Mutating a helical minibinder against a bacterial microcompartment protein

The binder covers one face of a target helix, along with the neighbouring strand and nearby loops, a surface that mixes hydrophobic and polar side chains. The target is a bacterial microcompartment domain-containing protein from Poribacteria bacterium, and the binder is an 81-residue minibinder with two helices.

Target sequence: MPIRVEIINAPTEGTIRRLCRRMRFSDQREREEILSRRWGAVALIQGQVAEIFAAADRAEKAADVVIHEIVGACPQHVVVMAIFGDTAAVQAAVQAALEEGR

Starting binder: SLSARERRRLRKRLIKAARKKIRRLIRRLAKIEREIRRRRRQAGGGPSEEERRKIERLERQAAKIARQLDRLYRRLQRLLA

In silico complex, binder last:
Amino acid sequence: MPIRVEIINAPTEGTIRRLCRRMRFSDQREREEILSRRWGAVALIQGQVAEIFAAADRAEKAADVVIHEIVGACPQHVVVMAIFGDTAAVQAAVQAALEEGR
Amino acid sequence: SLSARERRRLRKRLIKAARKKIRRLIRRLAKIEREIRRRRRQAGGGPSEEERRKIERLERQAAKIARQLDRLYRRLQRLLA
């Protein structure tokens, strides 16, 4: 099953806040870091659990990005990850996420 | 009309071409983003009107490349489906 990707360039503050509501943070500082920075882009990747965790790892290794799981009522075994960064970094991370581990 | 084998071969070639172009555009975009950051640091928060116009031109270039990348990723997703 292919990984679905949506890329949001120059996300609004509202978009970031809505995404943050769906994320779990270890502490308030982690949350504030996401809310305080002006992100060039945020990408959403969606797919099956194993595929998405592997894709997120590739993305994190490929570029300077911050990745958080988007939680909520999702279909069984479907996971969504949000990838935050400068626009070029997010694009590179998405490219790596779409490679099948090769 | 193309055979199934020919369609699969064409699809692979299109995927490879899209990925190559995406990598080139990402490199160009990163260069522009670095230049914008550098110019903003040098201006210290109060750029002259001439400096502001230069930064705005670079921002427009970056936005154009980002739109091109978005279209290419959507094409890539369709090819991978």

All structures and binding effects here are computed predictions, not experimental results. Each variant is compared with its parent, the best design so far, and mutations are always in the binder.

1. Q: D70, on binder helix 2, grazes target I7. What does D70A do? A: Predicted binding is weaker, and the binder can no longer be placed reliably on the target. So light a contact does not explain the loss. D70 stays.

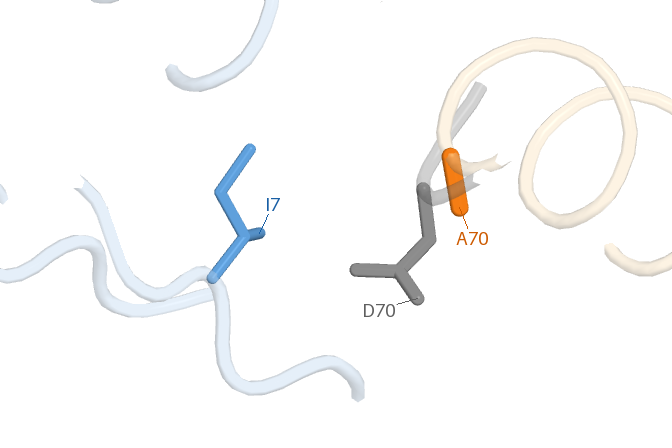
D70A beside target I7, with the old side chain gray, the new one orange and the target residue blue. In every panel, a dashed line is a polar contact in that particular model; the description keeps to bonds found in a majority of the models.

2. Q: E33, on helix 1, rests against target D86 and T87 and hydrogen bonds to the T87 side chain and the backbone of T87 and A88. How does E33S fare? A: It weakens predicted binding and leaves the binder's position uncertain. Serine is probably too short to reach the start of the target helix, where exposed backbone NH groups suit a carboxylate.

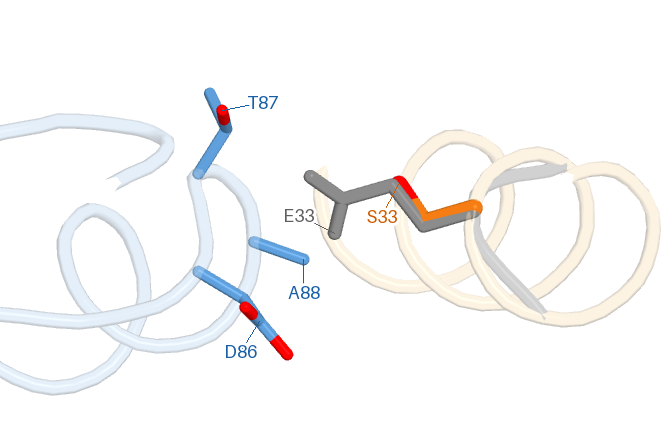
E33S overlaid on the parent's pose, with target D86, T87 and A88.

3. Q: R23, on helix 1, brushes target Q95. What follows from R23L? A: Predicted binding is essentially unchanged, so the parent stands. The leucine finds no lasting contact, suggesting that this position contributes little.

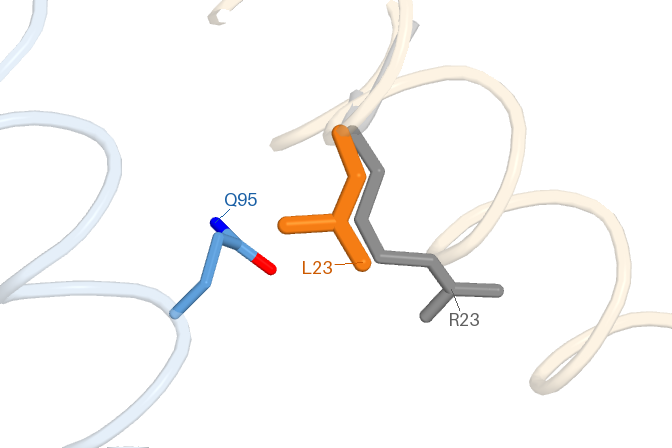
R23L near target Q95.

4. Q: R19, on helix 1, lightly touches target Q95, L98 and E99. What happens with R19N? A: In this parent, predicted binding is weaker. No dependable bound arrangement emerges, so the contacts offer no explanation, and the mutation is set aside.

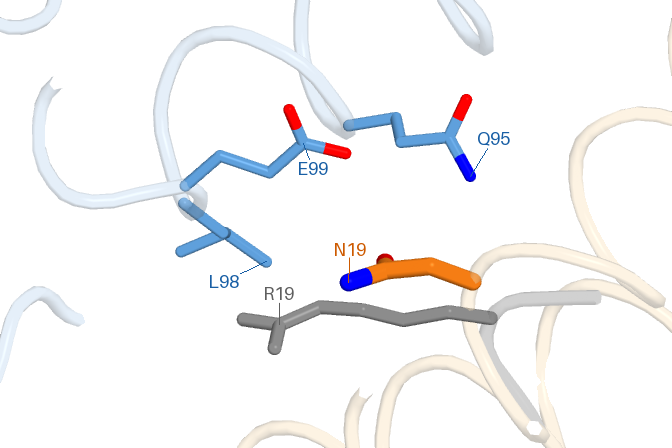
R19N with target Q95, L98 and E99.

5. Q: A66, on helix 2, just reaches target N9, T87 and Q91. What is the effect of A66P? A: Binding is predicted to be weaker, with no clear placement on the target. Proline lacks the backbone NH that a helix needs and probably distorts helix 2.

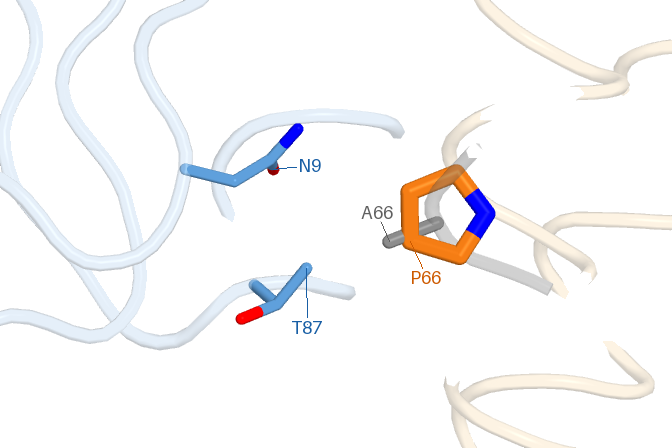
A66P beside target N9 and T87.

6. Q: What if the same lightly engaged alanine is changed by A66L? A: Predicted binding is stronger, and this variant becomes the parent. L66 settles against target N9 and T87, probably filling space that alanine leaves open while preserving the binder's helix.

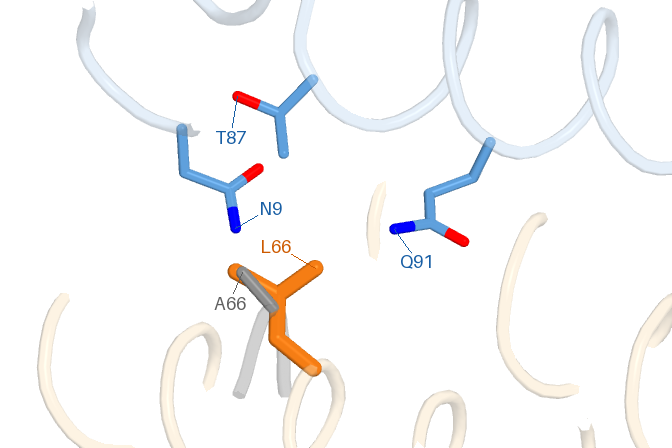
A66L among target N9, T87 and Q91.

7. Q: L69, on helix 2, lies against target Q91. How does L69A compare? A: The result is weaker predicted binding. Alanine only skims Q91, and binder R37 loses its salt bridge to target D86, although binder R19 gains a backbone hydrogen bond to target Q95. Leucine's bulk appears to help seat the binder.

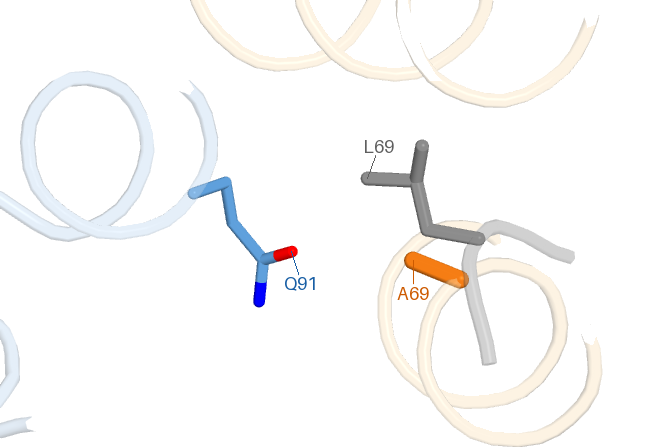
L69A next to target Q91.

8. Q: Binder E33 still hydrogen bonds to target T87 and A88. What does E33K do? A: Predicted binding is much weaker, and the complex is poorly defined. Lysine cannot accept those hydrogen bonds, and its positive charge probably suits the start of a helix badly.

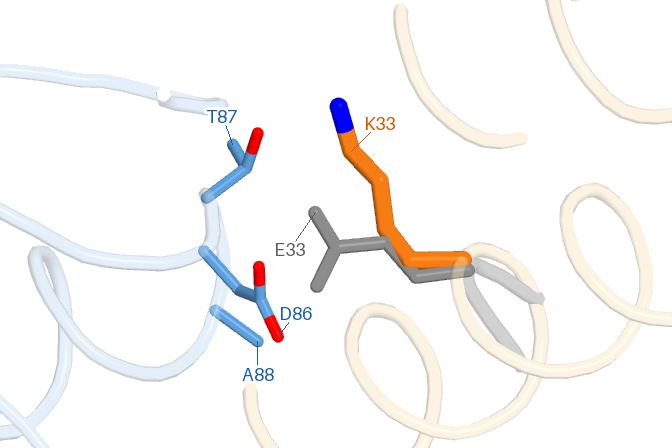
E33K overlaid on the parent's pose, with target D86, T87 and A88.

9. Q: How does E33V fare at the same contact with target T87 and A88? A: It too gives much weaker predicted binding and no reliable placement. Valine is short and nonpolar, so the likely problem it shares with serine and lysine is the loss of glutamate's hydrogen bonds.

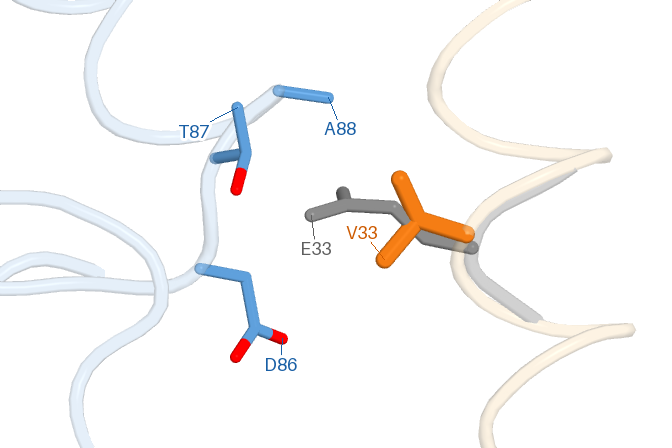
E33V overlaid on the parent's pose, with target D86, T87 and A88.

10. Q: In the current parent, Y73 on helix 2 leans on target L98. What comes of Y73F? A: Predicted binding is stronger, and the mutation is carried forward. F73 nestles against target I7, Q91 and V94. Without its hydroxyl, the ring may fit better into the largely hydrophobic groove between strand and helix.

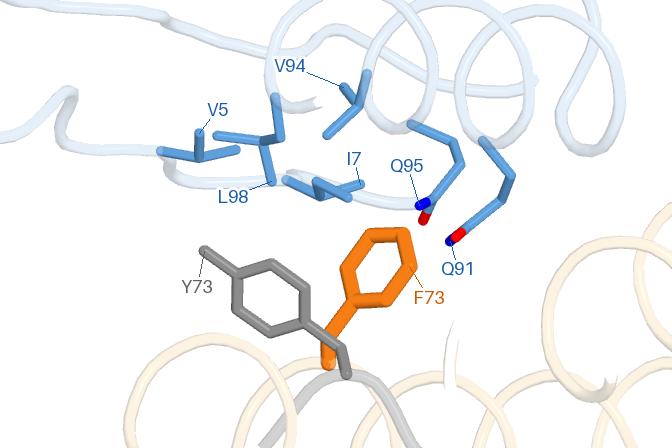
Y73F among target V5, I7, Q91, V94, Q95 and L98.

11. Q: L80, near the end of helix 2, has no persistent target contact. What does L80Q do? A: Predicted binding stays about level, and the parent is retained. Q80 grazes target E100 while binder F73 loses its packing against target I7, with no evident net effect.

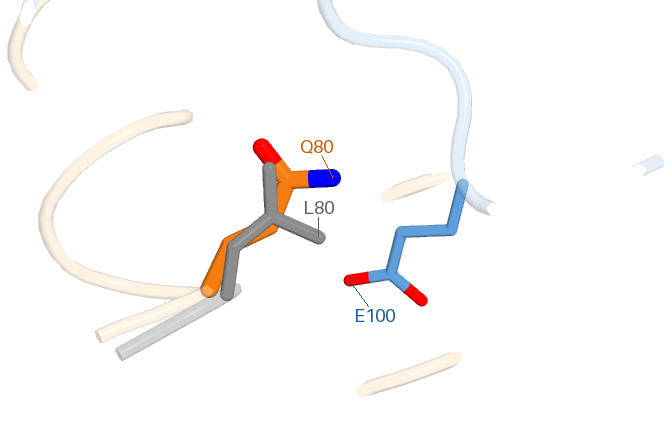
L80Q near target E100.

12. Q: Binder R19 still brushes target Q95, L98 and E99. What does R19N do in a parent carrying A66L + Y73F? A: Predicted binding is much stronger, giving a new parent. N19 hydrogen bonds to target Q95 through both backbone and side chain. Binder F73 and L76 gain packing against target Q95 and L98, respectively, and binder Q77 hydrogen bonds to the backbone of target V5. The reversal from variant 4 suggests that the helix 2 mutations position the binder so that the shorter side chain can engage.

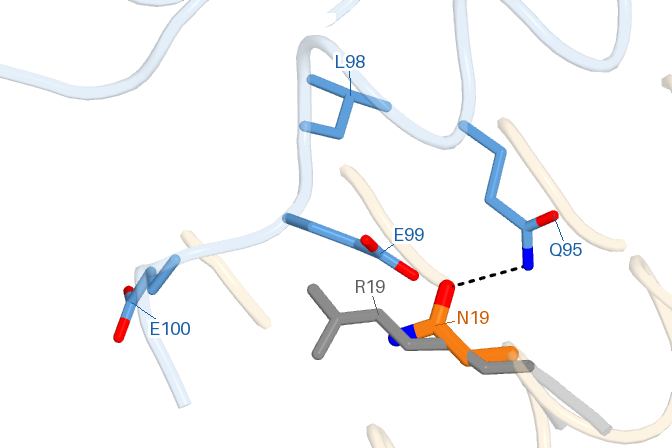
R19N with target Q95, L98, E99 and E100.

13. Q: On helix 2, A62 has no lasting target contact, while Q77 touches target V5 and hydrogen bonds to its backbone. How does A62M + Q77I fare? A: The pair strengthens predicted binding, and both are kept. M62 reaches target T87, I77 lies against target V5 and L98, and binder E33 gains contact with target D86. Added nonpolar packing plausibly outweighs the lost hydrogen bond, though neither mutation can be credited alone.

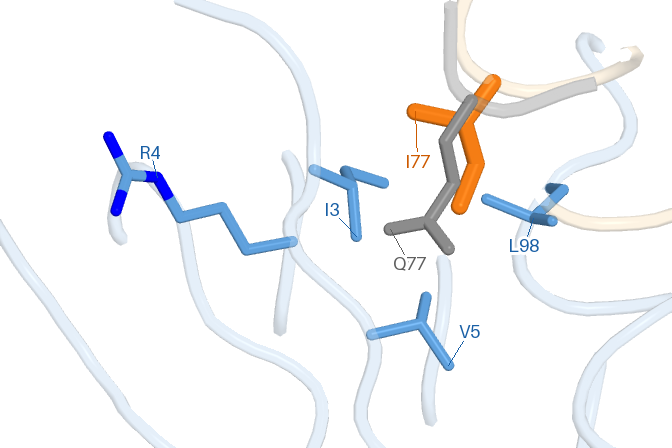
Q77I with target I3, R4, V5 and L98.

14. Q: I22, on helix 1, rests on target Q95, and binder I77 on target V5 and L98. What follows from I22T + I77A? A: Predicted binding is much weaker. T22 still meets Q95, but A77 loses steady contact. The side-chain hydrogen bond from binder N19 to Q95 also goes, as does the packing of binder L76 against L98. The smaller side chains probably loosen this end of the interface, but their effects cannot be separated.

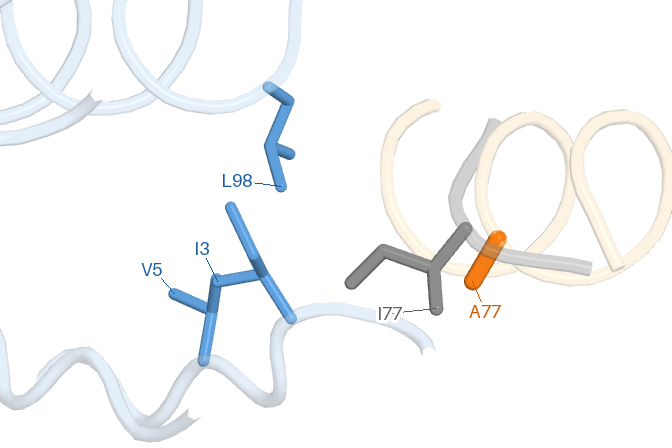
I77A with target I3, V5 and L98.

15. Q: L29, on helix 1, covers target T87 and A88. What is the effect of L29N? A: It weakens predicted binding. N29 hydrogen bonds to target Q91 instead, while binder M62 and L66 lose their packing against T87 and Q91, respectively. The polar bond apparently cannot replace leucine's nonpolar fit.

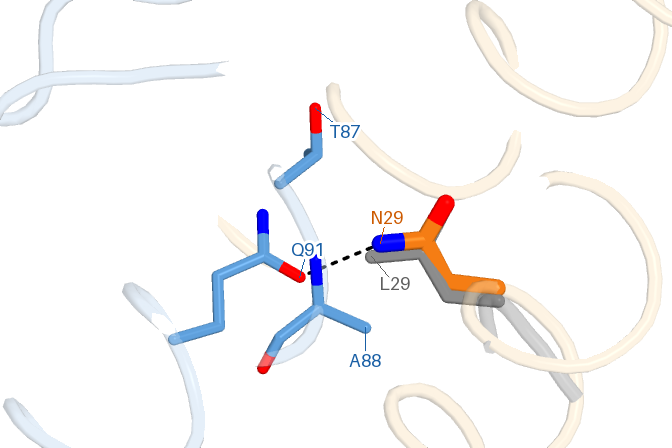
L29N beside target T87, A88 and Q91.

16. Q: Binder E33 hydrogen bonds to target T87 and A88, close to the similarly charged D86, and binder L66 contacts target N9, T87 and Q91. What does E33S + L66F do? A: Binding is predicted to be much weaker, with no trustworthy arrangement of the complex. As in variant 2, lost hydrogen bonds probably outweigh any relief of charge repulsion. The separate effect of L66F is unknown.

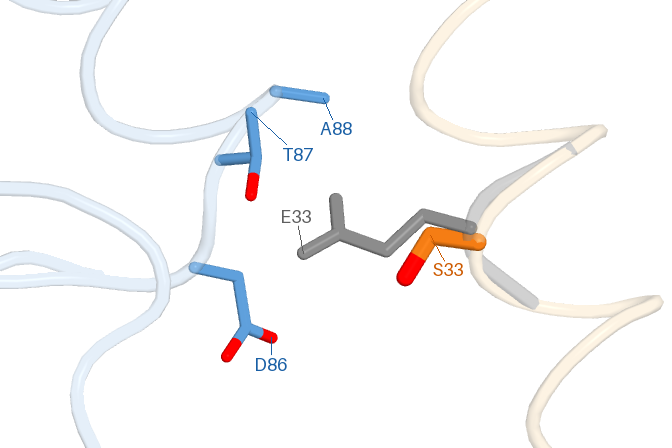
E33S overlaid on the parent's pose, with target D86, T87 and A88.

17. Q: I26, on helix 1, presses against target Q91 and A92. How does I26A compare? A: Much weaker predicted binding follows. Alanine only grazes target A88 and Q91, and binder L66 loses its packing against Q91. The small alanines on this face of the target probably need a bulky partner to close the gap.

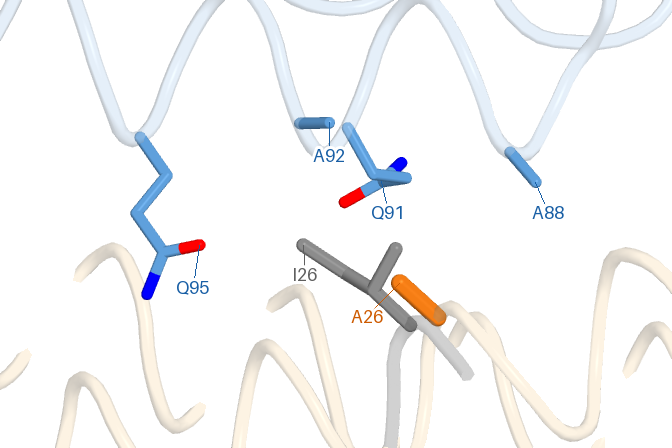
I26A with target A88, Q91, A92 and Q95.

18. Q: Binder L29 sits on target T87 and A88. What happens with L29Y? A: Predicted binding is much weaker. Tyrosine keeps only the T87 contact, and binder E33 loses its packing against target D86 and its hydrogen bond to the T87 backbone. The large ring may push the glutamate out of position.

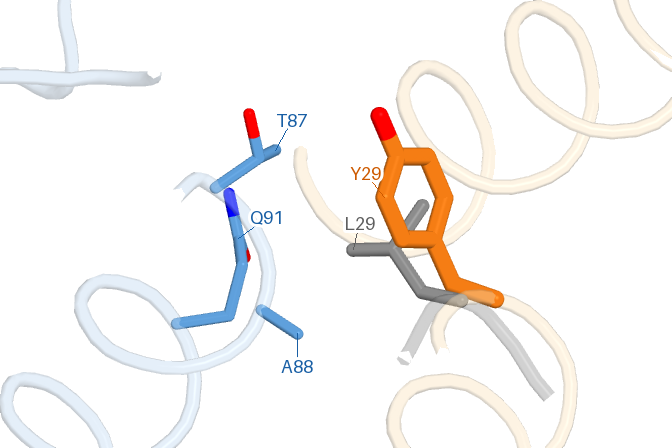
L29Y beside target T87, A88 and Q91.

19. Q: A4, at the start of helix 1, makes no sustained target contact. What does A4P do? A: Predicted binding is about the same, and the mutation is not kept. P4 also stays clear of the target, although binder F73 loses its packing against target I7. Proline is probably tolerated because a helix's first turn does not need its backbone NH.

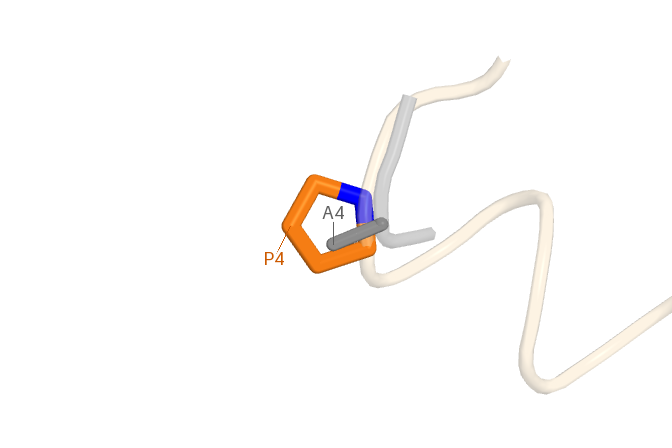
A4P, with no target residue close enough to draw.

The best design is variant 13, which carries R19N + A62M + A66L + Y73F + Q77I. Its interface is confidently modelled, and its predicted binding is much stronger than that of the starting binder.

Final binder: SLSARERRRLRKRLIKAANKKIRRLIRRLAKIEREIRRRRRQAGGGPSEEERRKIERLERQMAKILRQLDRLFRRLIRLLA

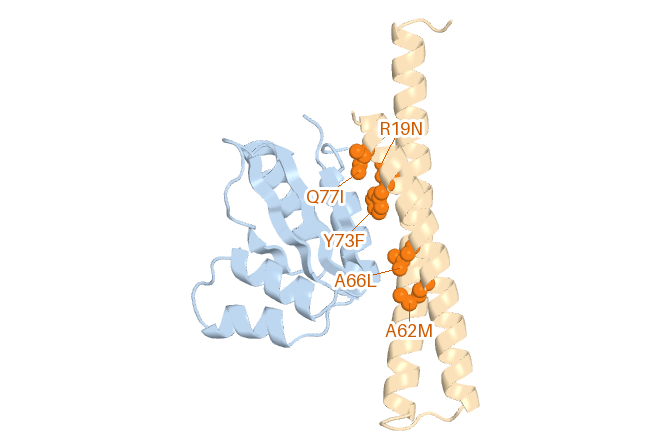
The final complex, with the target pale blue, the binder pale orange and side chains that differ from the start as orange spheres.

At the start of the target helix, the predictions favor a glutamate at binder position 33 that hydrogen bonds to target T87 and A88, with binder R37 pairing with target D86 nearby. Along that helix, they favor substantial aliphatic side chains: binder I26, L29, L66 and L69 over target T87, A88, Q91 and A92. Phenylalanine at binder position 73 suits the hydrophobic patch of target I7, V94 and L98, and with L66 and F73 present, asparagine at 19 suits target Q95. Binder I22, M62 and I77 extend the nonpolar packing, though the evidence for them comes only from paired mutations.

The predictions disfavor replacing binder E33, trimming I26, L69 or D70 to alanine, putting asparagine or tyrosine at 29, and placing proline within helix 2 at 66. They also favor retesting a rejected mutation once the rest of the interface has changed.